Student: This patch of the target puts lysines, an aspartate, a greasy strand and small polar loops side by side. How can one antibody surface answer all of them? Here are the sequences.
Target, the bacterial RNA chaperone Hfq: MSKPRNSLQDRYLQTMKDEGTVMRIVMVNGKQLSGKLADYDTFTVLVDISGVEVMVYKSAIAVLGPATDSS
Starting antibody, VH then VL: VH: EVQLVESGGGLVQPGGSLRLSCAASGYDVDDKVTNWVRQAPGKGLEWVGMILALFRAARYNQKFKDRFTISVDKSKNTLYLQMNSLRAEDTAVYYCARVIDTPSSSAWGYWGQGTLVTVSS VL: DIQMTQSPSSLSASVGDRVTITCRASKTIGTELAWYQQKPGKAPKLLIYSASSLQSGVPSRFSGSGSGTDFTLTISSLQPEDFATYYCQQVYSSSPTFGQGTKVEIK

In silico complex, binder last:
């Protein structure tokens, strides 16, 4: 059973969901996904990639953050 | 070098079928969304649909969902557009286009040169 | 679907002129707008993404601005090779749509 809800993680994810931020997700296997956060729960995030909703288990994520250009 | 090359266009009778190909090179089609778009002679651009090849998940402009199917052969790094029940109004140049490398944007930075489909008696 | 309306439908201008093309979305799209150039017989070429970001290899005389529903493509000093049709495209929704195009003719 996972721990009670982590306030840092929940606040971060909720902010990204509310702002409609395009995320970059780096998977533990090295694959990367980019899309908007549609929803999340204790174990998963739901990512909208050009209208295709993809469920990603948090345990498969190495790094998650905003997909911004540095220019 | 990223390249997309469409093929399979030609003359077809109304009610006929045609399968277009989009051969991708310089990247893995699993890594990027690919779109199909068409342009009737002298007209603007019209989105046909897209595929997220990693999951073989396609979405379509509602106008075409009953007649057109997008698929992928990952071993050939090639996308397909199957068009059925073709009508004169489907006459167009068909392009495949890939999103740019910039992860914050879904704009289309890589285009093939297009393949002409003519539907005529 | 989100409708994209371009203005004008066509224009004629001289080399060196400043050219402005506008694009209006029927719903707010943030900055998720792209501009393309298409020359006769060729595929479209991406000029601007995210409303104002210049695509690599595109001359700096091209610029984009706007957010929400109103967007502008500007060519600061029109060159002979800029004779083309220009399209805006929203990529905000899962069903991307294009403006009807603006044909730029050199006088």
């Amino acid at each position: 059973m996972s721990k009670p809800r982590n306030s840092l993680q929940d606040r971060y994810l909720q902010t990204m969901k509310d702002e409609g931020t395009v995320m970059r997700i780096v998977m533990v296997n090295g694959k990367q996904l980019s899309g908007k956060l549609a929803d999340y729960d204790t174990f998963t995030v739901l990512v909208d990639i050009s209208g295709v909703e993809v469920m990603v288990y948090k345990s498969a994520i190495a790094v998650l953050g905003p997909a911004t250009d540095s220019s | 070098e990223v390249q997309l090359v469409e093929s399979g266009g030609g003359l077809v009778q109304p009610g006929g079928s045609l399968r277009l190909s989009c051969a991708a090179s310089g990247y893995d089609v699993d890594d990027k969304v690919t779109n199909w778009v068409r342009q009737a002679p002298g007209k603007g651009l019209e989105w046909v649909g897209m595929i997220l090849a990693l999951f073989r998940a396609a979405r379509y402009n509602q106008k075409f969902k009953d007649r057109f199917t997008i698929s992928v052969d990952k071993s050939k790094n090639t996308l397909y557009l199957q068009m059925n029940s073709l009508r004169a109004e489907d006459t167009a140049v068909y392009y495949c286009a890939r999103v740019i490398d910039t992860p914050s944007s879904s704009a289309w930075g890589y285009w093939g040169q297009g393949t002409l489909v003519t539907v005529s008696s | 679907d989100i409708q994209m309306t371009q203005s004008p439908s066509s224009l004629s201008a001289s080399v060196g002129d400043r050219v402005t093309i506008t694009c209006r979305a029927s719903k707010t799209i943030g900055t998720e707008l792209a501009w393309y150039q298409q020359k006769p017989g060729k595929a479209p070429k991406l000029l601007i993404y995210s409303a104002s970001s210049l695509q690599s290899g595109v001359p700096s005389r091209f610029s984009g601005s706007g957010s929400g529903t109103d967007f502008t493509l500007t060519i600061s000093s029109l060159q002979p090779e800029d004779f083309a049709t220009y399209y805006c495209q929203q990529v905000y929704s899962s069903s991307p749509t294009f403006g009807q195009g603006t044909k730029v003719e050199i006088k």

Tutor: Each feature asks for a different partner: acids for lysines, bases for aspartate, nonpolar side chains for the strand, and compact or hydrogen-bonding groups for the loops. What we discuss is predicted throughout: the structures and the changes in binding are computed, and none is measured. H: and L: mark the binder's heavy and light chains, each numbered straight along its sequence; residues without a prefix belong to the target. The starting antibody has no reliable predicted placement on Hfq.

Student: The first round joins three mutations: H:M50->L and H:F55->M in CDR-H2, and L:S53->R in CDR-L2. What happens?

Tutor: Together they are expected to enhance affinity, so this becomes the template. A placement now emerges. H:L50 lightly meets S50 and V52, H:M55 lies against V54, and L:R53 forms a salt bridge with D69. Opposite charges plausibly help at D69, but the round cannot divide credit among the three.

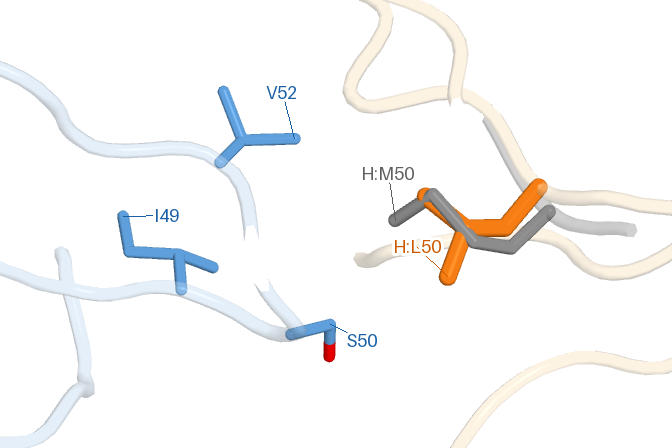
Close-up of H:M50->L, with the old side chain gray, the new one orange, and target residues I49, S50 and V52 blue. In every panel, a dashed line is a polar contact in that particular model; a bond that most other predictions lack is treated as absent in the text.

Student: Next come H:L50->P and H:L52->H in CDR-H2, with H:P103->N in CDR-H3. Your verdict?

Tutor: The trio is far inferior by the score, and the template stays. In the template, H:L50 touches S50 and V52, H:L52 rests on I49 and V52, and H:P103 covers R24 and A67. The variant has no dependable placement. One likely factor is that histidine and asparagine are more polar than the residues they replace on largely nonpolar ground.

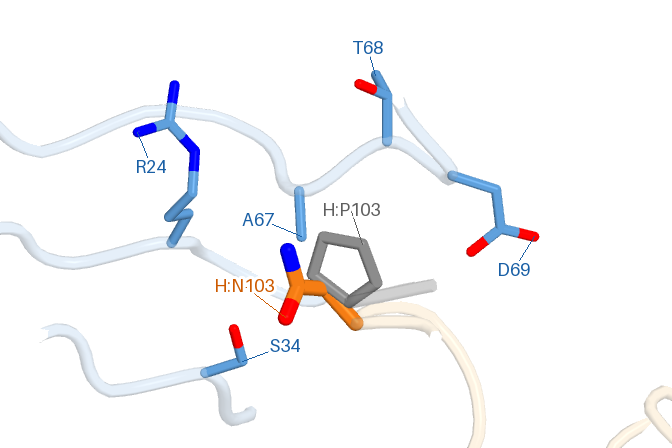
Close-up of H:P103->N, with target residues R24, S34, A67, T68 and D69.

Student: Now a single mutation in CDR-H2, H:R59->L. It keeps some bulk but drops the charge. Does that matter?

Tutor: Computed binding goes down by a large margin, so the template is unchanged. H:R59 packs against G51 and V52, and with leucine the predicted placement is lost. Since leucine is also nonpolar, the loss suggests that arginine's polar, charged end matters here, though the template's contacts show only packing.

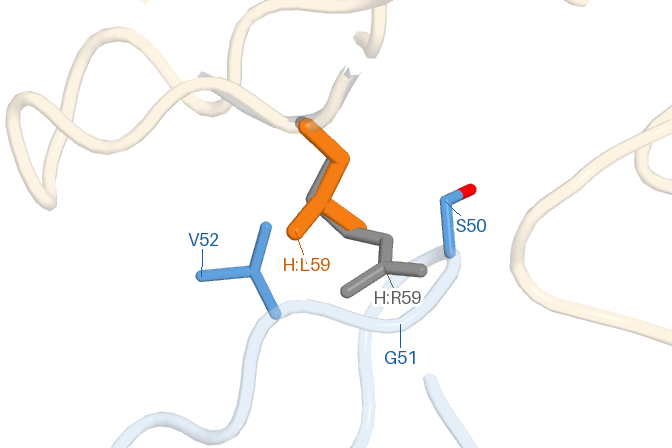
Close-up of H:R59->L, the variant laid onto the earlier design's pose, with target residues S50, G51 and V52.

Student: What if H:R59 becomes methionine instead, alongside H:S104->D in CDR-H3 and L:S94->A in CDR-L3?

Tutor: This set is computed to be strongly unfavorable, and we keep the template. It gives up the packing of H:R59, a hydrogen bond from H:S104 to D69, and a light touch of L:S94 on S50 and G51, with no trustworthy pose in return. An aspartate facing D69 would probably repel it, but the three effects are not separated.

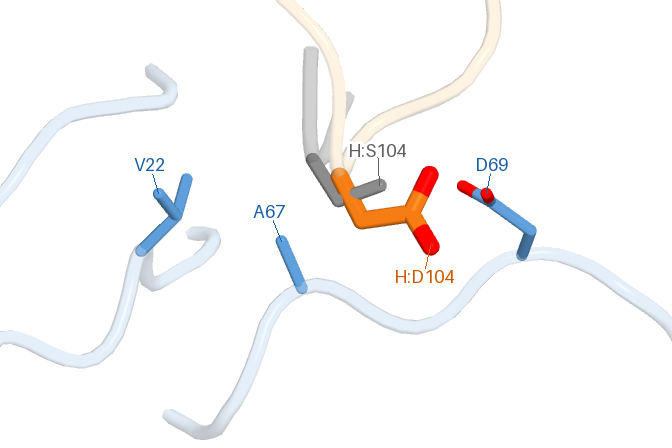
Close-up of H:S104->D, the variant laid onto the earlier design's pose, with target residues V22, A67 and D69.

Student: Consider a framework position in the light chain: L:Y49->L, alone. It swaps an aromatic ring for a smaller nonpolar side chain.

Tutor: It is far superior by the score and becomes the new template. L:Y49 only grazes D69, and L:L49 has no lasting contact of its own, so the gain appears elsewhere as the pose shifts. H:K32 now pairs with D69, H:D31 packs on Q32 and H:L54 on K31. The price is the H:D31 salt bridge to K31 and the contacts of H:T102 and H:S104 with D69. Perhaps removing the bulky ring permits the shift.

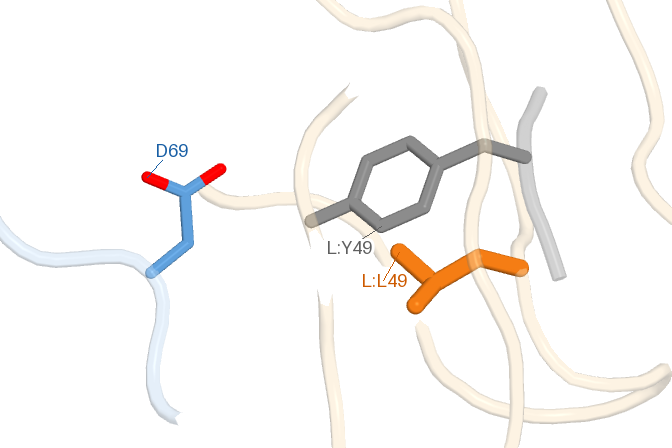
Close-up of L:Y49->L, with target residue D69.

Student: In CDR-H1, H:D30->R reverses a charge. What should I expect?

Tutor: A large predicted loss of affinity; the template remains. H:D30 packs on K31 and forms a salt bridge with it. Arginine carries the same charge as that lysine, so repulsion is the likely reason that no firm placement survives.

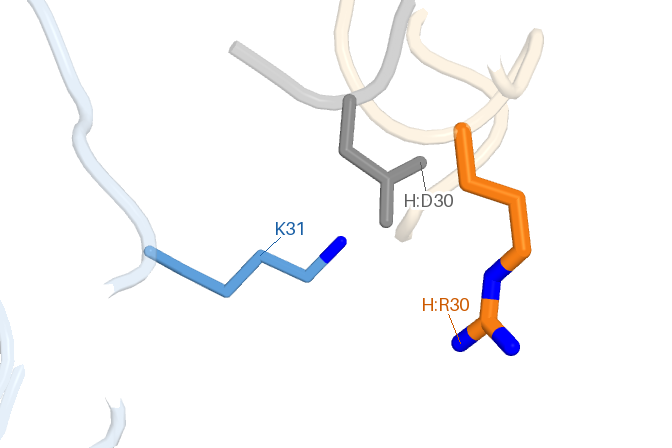
Close-up of H:D30->R, with target residue K31.

Student: Then a trio: H:D31->I in CDR-H1, H:S106->I in CDR-H3 and L:S94->P in CDR-L3. Does more greasy surface help?

Tutor: Computed binding drops sharply, and the template holds. Locally nothing looks lost: H:I31 still packs on Q32, H:I106 covers V22 more fully than serine does, and L:P94 packs on G51. What disappears is the salt bridge from H:R98 to D69. The contacts don't settle which mutation does the harm.

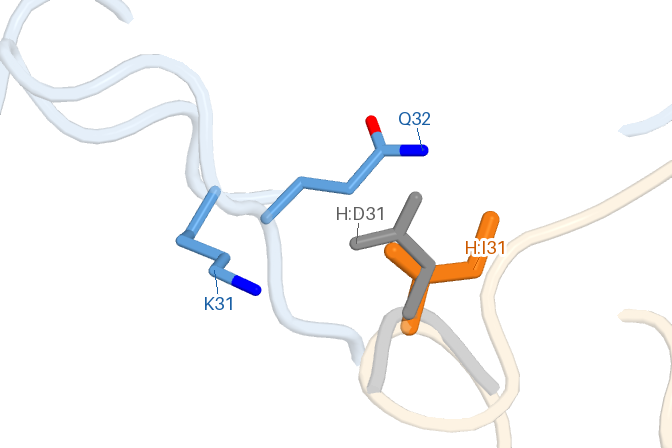
Close-up of H:D31->I, with target residues K31 and Q32.

Student: Let's try aromatic rings in CDR-H3: H:T102->Y and H:S105->Y, together with L:S94->A.

Tutor: The combination is expected to reduce affinity greatly, so the template carries on. H:Y105 gains packing on V22 and S34, while H:Y102 trades faint contact with V22 and A67 for a touch on T68. L:A94 meets S50 and G51 much as serine does. Yet the pose moves, and the salt bridges from H:K32 and H:R98 to D69 vanish, along with H:D31 on Q32. The added bulk may be what forces the move.

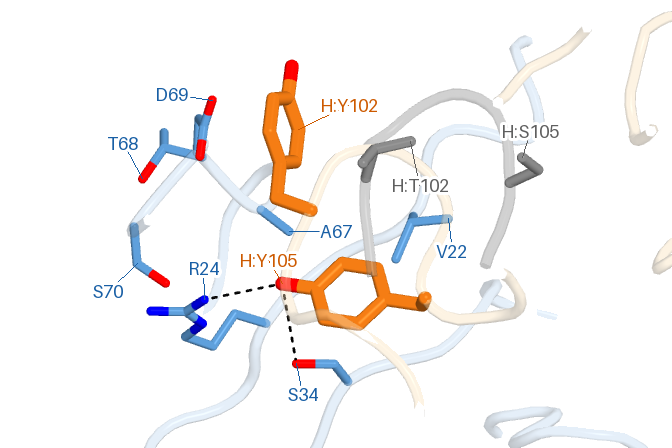
Close-up of H:S105->Y and H:T102->Y, the old binder laid onto the new pose, with target residues V22, R24, S34, A67, T68, D69 and S70.

Student: The following round combines H:P103->V in CDR-H3, L:E32->Q in CDR-L1 and L:Y92->H in CDR-L3.

Tutor: By the score it is much inferior, and the template stays put. H:P103 shares a backbone hydrogen bond with V22 and packs on P66 and A67; valine packs on V22 and A67 only. L:E32 loses its salt bridge with K36, as expected once glutamine removes the charge. L:H92 still grazes K36. H:D31 regains K31, but H:K32 lets go of D69. No single culprit can be named.

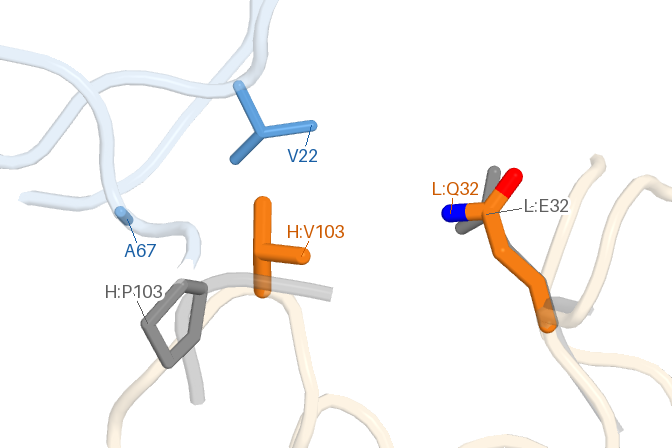
Close-up of H:P103->V and L:E32->Q, the old binder laid onto the new pose, with target residues V22 and A67.

Student: Suppose L:E32 keeps its charge but gets shorter, L:E32->D, alongside H:L50->M and H:I100->G.

Tutor: That bundle is computed to be very unfavorable, and the template is kept. H:M50 packs on V52, more than H:L50 offers with its slight touch on S50. But H:G100 has no side chain to cover D69 as H:I100 does, and L:D32 merely brushes K36, possibly because it is shorter. The pose also shifts, costing H:K32 its bond to D69.

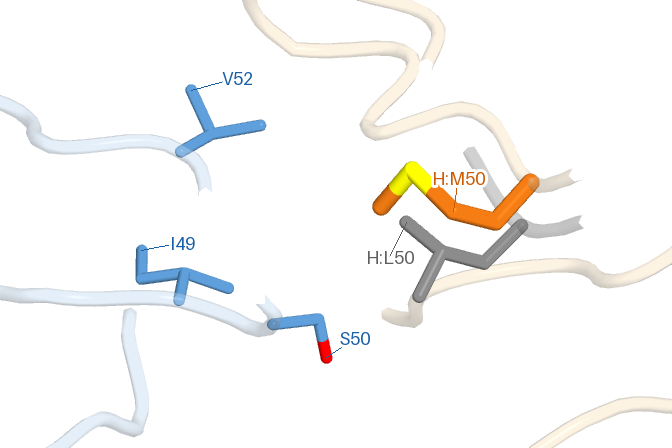
Close-up of H:L50->M, with target residues I49, S50 and V52.

Student: Next, H:T102->V and H:G109->A in CDR-H3, plus L:S56->N in CDR-L2.

Tutor: Computed binding goes up, and this trio is the new template. H:V102 makes light contact with D69 and S71 as well as V22 and A67. L:N56, where serine has no steady contact, packs on S71 and bonds to its backbone through both side chain and backbone. H:I100 now reaches S71 too, while H:R98 loses D69. Asparagine's hydrogen-bonding side chain seems well matched to S71, but the gain belongs to the trio; H:A109, like the glycine, has no steady contact.

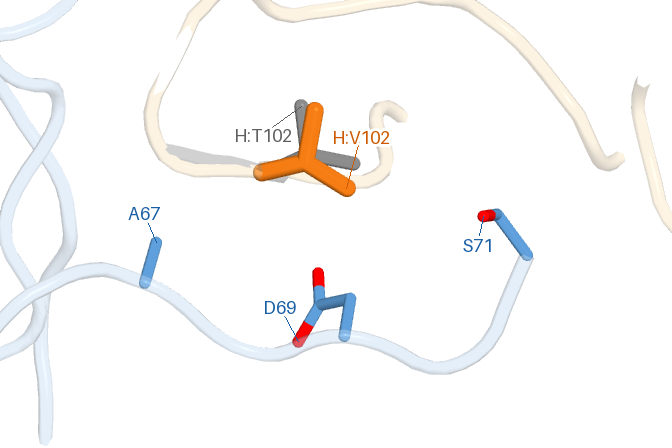
Close-up of H:T102->V, with target residues A67, D69 and S71.

Student: Back to CDR-H2 with one mutation, H:L50->G. The leucine only brushes S50, so is it dispensable?

Tutor: No, by prediction: affinity is expected to fall steeply, and the template is retained. Glycine loses the touch on S50, and H:L52 also stops packing on V52. The missing side chain probably leaves its neighbor less well supported.

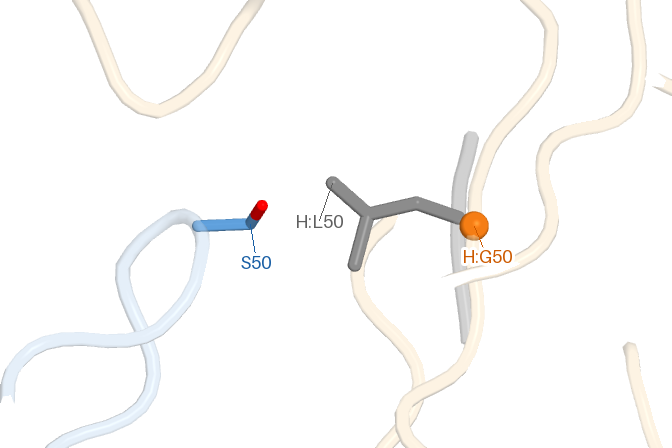
Close-up of H:L50->G, with target residue S50.

Student: And H:V102->W alone, the largest side chain at that CDR-H3 position?

Tutor: It scores far below the template, which stands. Tryptophan abandons the light contacts with V22, A67, D69 and S71 and packs on R24. The pose shifts: L:R53 gains D69 and H:D31 gains K31, but H:D30 loses K31. Sheer size is the likeliest problem.

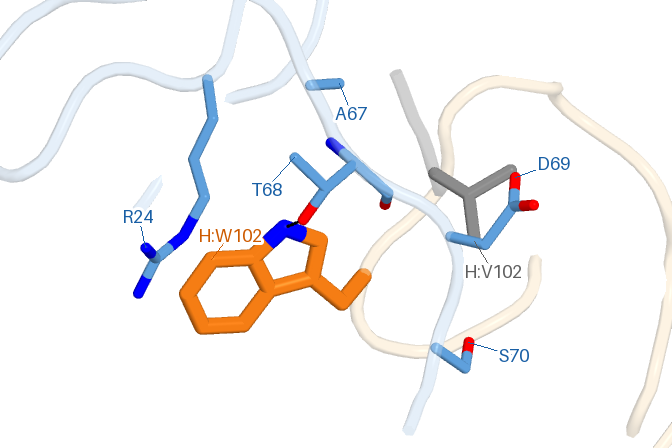
Close-up of H:V102->W, the old binder laid onto the new pose, with target residues R24, A67, T68, D69 and S70.

Student: What about H:V33->I in CDR-H1, H:R59->Q in CDR-H2 and H:V102->P in CDR-H3?

Tutor: Predicted binding suffers badly, so nothing is carried forward. At stake are H:V33 on S50, the light contacts of H:V102, and H:R59, which packs on G51 and V52 and whose side chain bonds to the backbone of S50. No convincing pose remains. Glutamine is polar but uncharged, which may not suffice at 59, though the round can't isolate it.

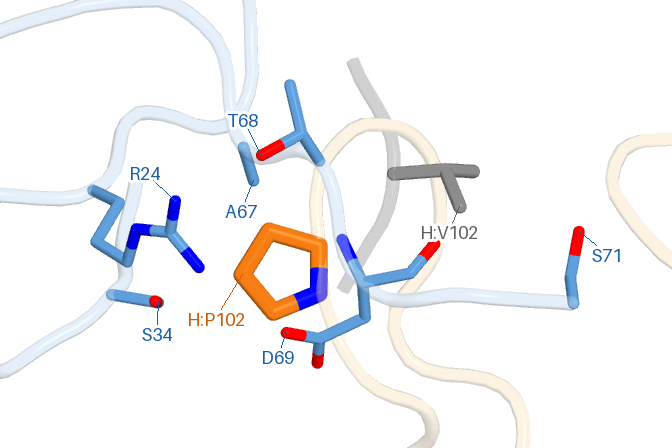
Close-up of H:V102->P, the variant laid onto the earlier design's pose, with target residues R24, S34, A67, T68, D69 and S71.

Student: Now H:P103->V returns, with H:S105->T beside it and L:S94->V in the light chain.

Tutor: The result is strongly unfavorable by computation, and the template survives. H:V103 leaves V22, P66 and A67 for S34 and I49. H:T105 adds a graze on K36, and L:V94 packs on S50 and G51. Meanwhile H:D30 loses K31, H:D31 loses Q32, and H:K32 ends up near R24, where like charges should repel.

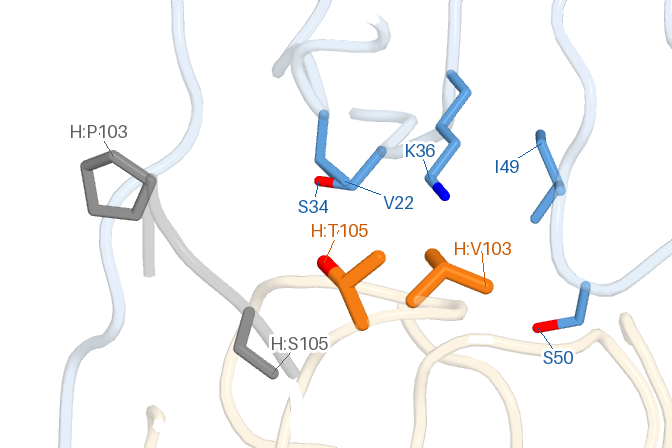
Close-up of H:P103->V and H:S105->T, the old binder laid onto the new pose, with target residues V22, S34, K36, I49 and S50.

Student: Another trio: H:V33->S in CDR-H1, with H:I100->H and H:P103->Y in CDR-H3.

Tutor: It is greatly inferior by the score, and the template does not change. The variant has no reliable placement, so the packing of H:V33 on S50, H:I100 on D69 and S71, and H:P103 on P66 and A67 is all in doubt. Two nonpolar residues become more polar, a plausible contributor among three changes.

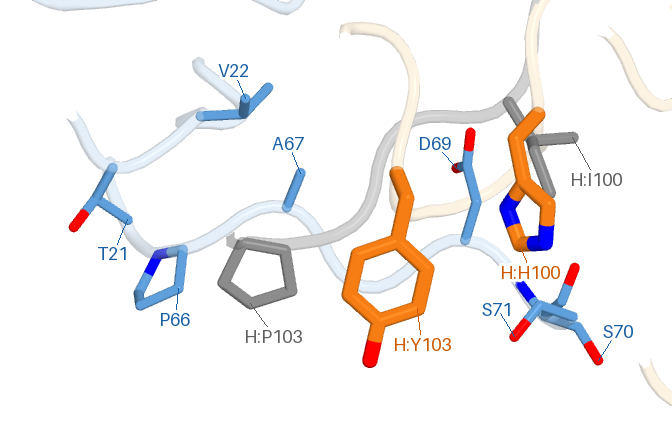
Close-up of H:P103->Y and H:I100->H, the variant laid onto the earlier design's pose, with target residues T21, V22, P66, A67, D69, S70 and S71.

Student: H:S105->E, by itself, puts an acid in CDR-H3. How does it fare?

Tutor: A severe drop in affinity is predicted, and we stay with the template. H:S105 lightly touches V22; glutamate has no steady contact, perhaps because a charge gains little beside a nonpolar valine. The pose shifts, with H:D30 losing K31 and H:D31 losing Q32, despite new salt bridges from H:D31 to K31 and L:R53 to D69.

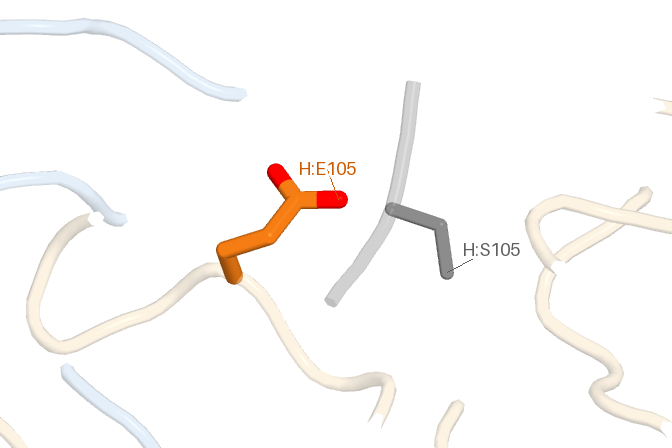
Close-up of H:S105->E, the old binder laid onto the new pose, with no target residue near enough to be drawn.

Student: One more look at CDR-H2: H:L50->I, a change of shape with almost no change in chemistry.

Tutor: It is expected to reduce affinity, though less drastically than glycine does, and the template remains. Isoleucine still grazes S50. The losses lie around it: H:V33 on S50, H:M55 on V54 and H:I100 on S71. Side-chain shape may matter here, but the contacts don't show how.

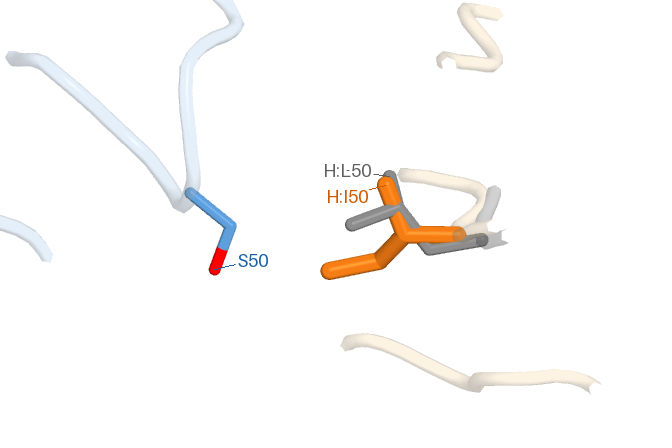
Close-up of H:L50->I, with target residue S50.

Student: So which design finishes on top?

Tutor: The template set by H:T102->V, H:G109->A and L:S56->N, which also carries the earlier gains. It is far superior to the start by the score, with a confident predicted interface.
Final antibody, VH then VL: VH: EVQLVESGGGLVQPGGSLRLSCAASGYDVDDKVTNWVRQAPGKGLEWVGLILALMRAARYNQKFKDRFTISVDKSKNTLYLQMNSLRAEDTAVYYCARVIDVPSSSAWAYWGQGTLVTVSS VL: DIQMTQSPSSLSASVGDRVTITCRASKTIGTELAWYQQKPGKAPKLLILSASRLQNGVPSRFSGSGSGTDFTLTISSLQPEDFATYYCQQVYSSSPTFGQGTKVEIK

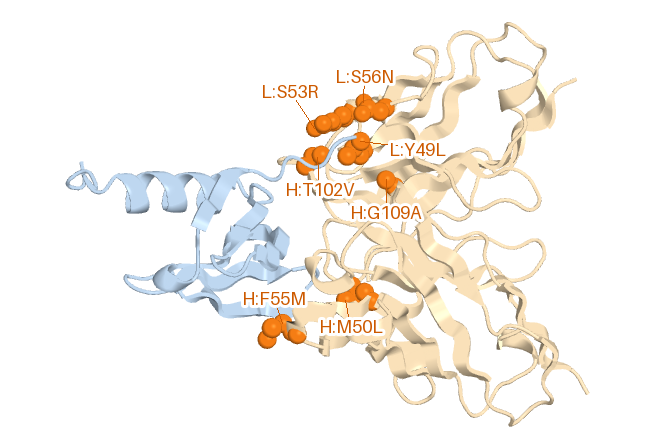
The whole final complex, with the target pale blue, the binder pale orange, and side chains that differ from the start as orange spheres.

Student: What, then, does this target want from a binder?

Tutor: The predictions favor acids facing the lysines: H:D28 and H:D30 at K31, and L:E32 at K36. Reversing H:D30 is costly on its own; both changes to L:E32 fail only within bundles. For D69 they favor a base, H:K32. Along the strand they favor nonpolar side chains: H:L52 on I49 and V52, and H:M55 on V54. H:L50 is best left as leucine, since glycine and isoleucine each lose alone. H:R59 should stay arginine, holding S50, G51 and V52.

In CDR-H3, the predictions favor H:P103 against V22, P66 and A67 and H:I100 over D69 and S71, though their replacements are tested only in combinations. Keep H:V102 modest in size, because tryptophan fails alone, and avoid an acid at H:S105. Near S71, L:L49 in place of tyrosine is the clearest single gain, while L:N56 offers hydrogen bonds but shares its credit. Above all, be wary of bulk or charge that shifts the pose: a new contact often costs several old ones.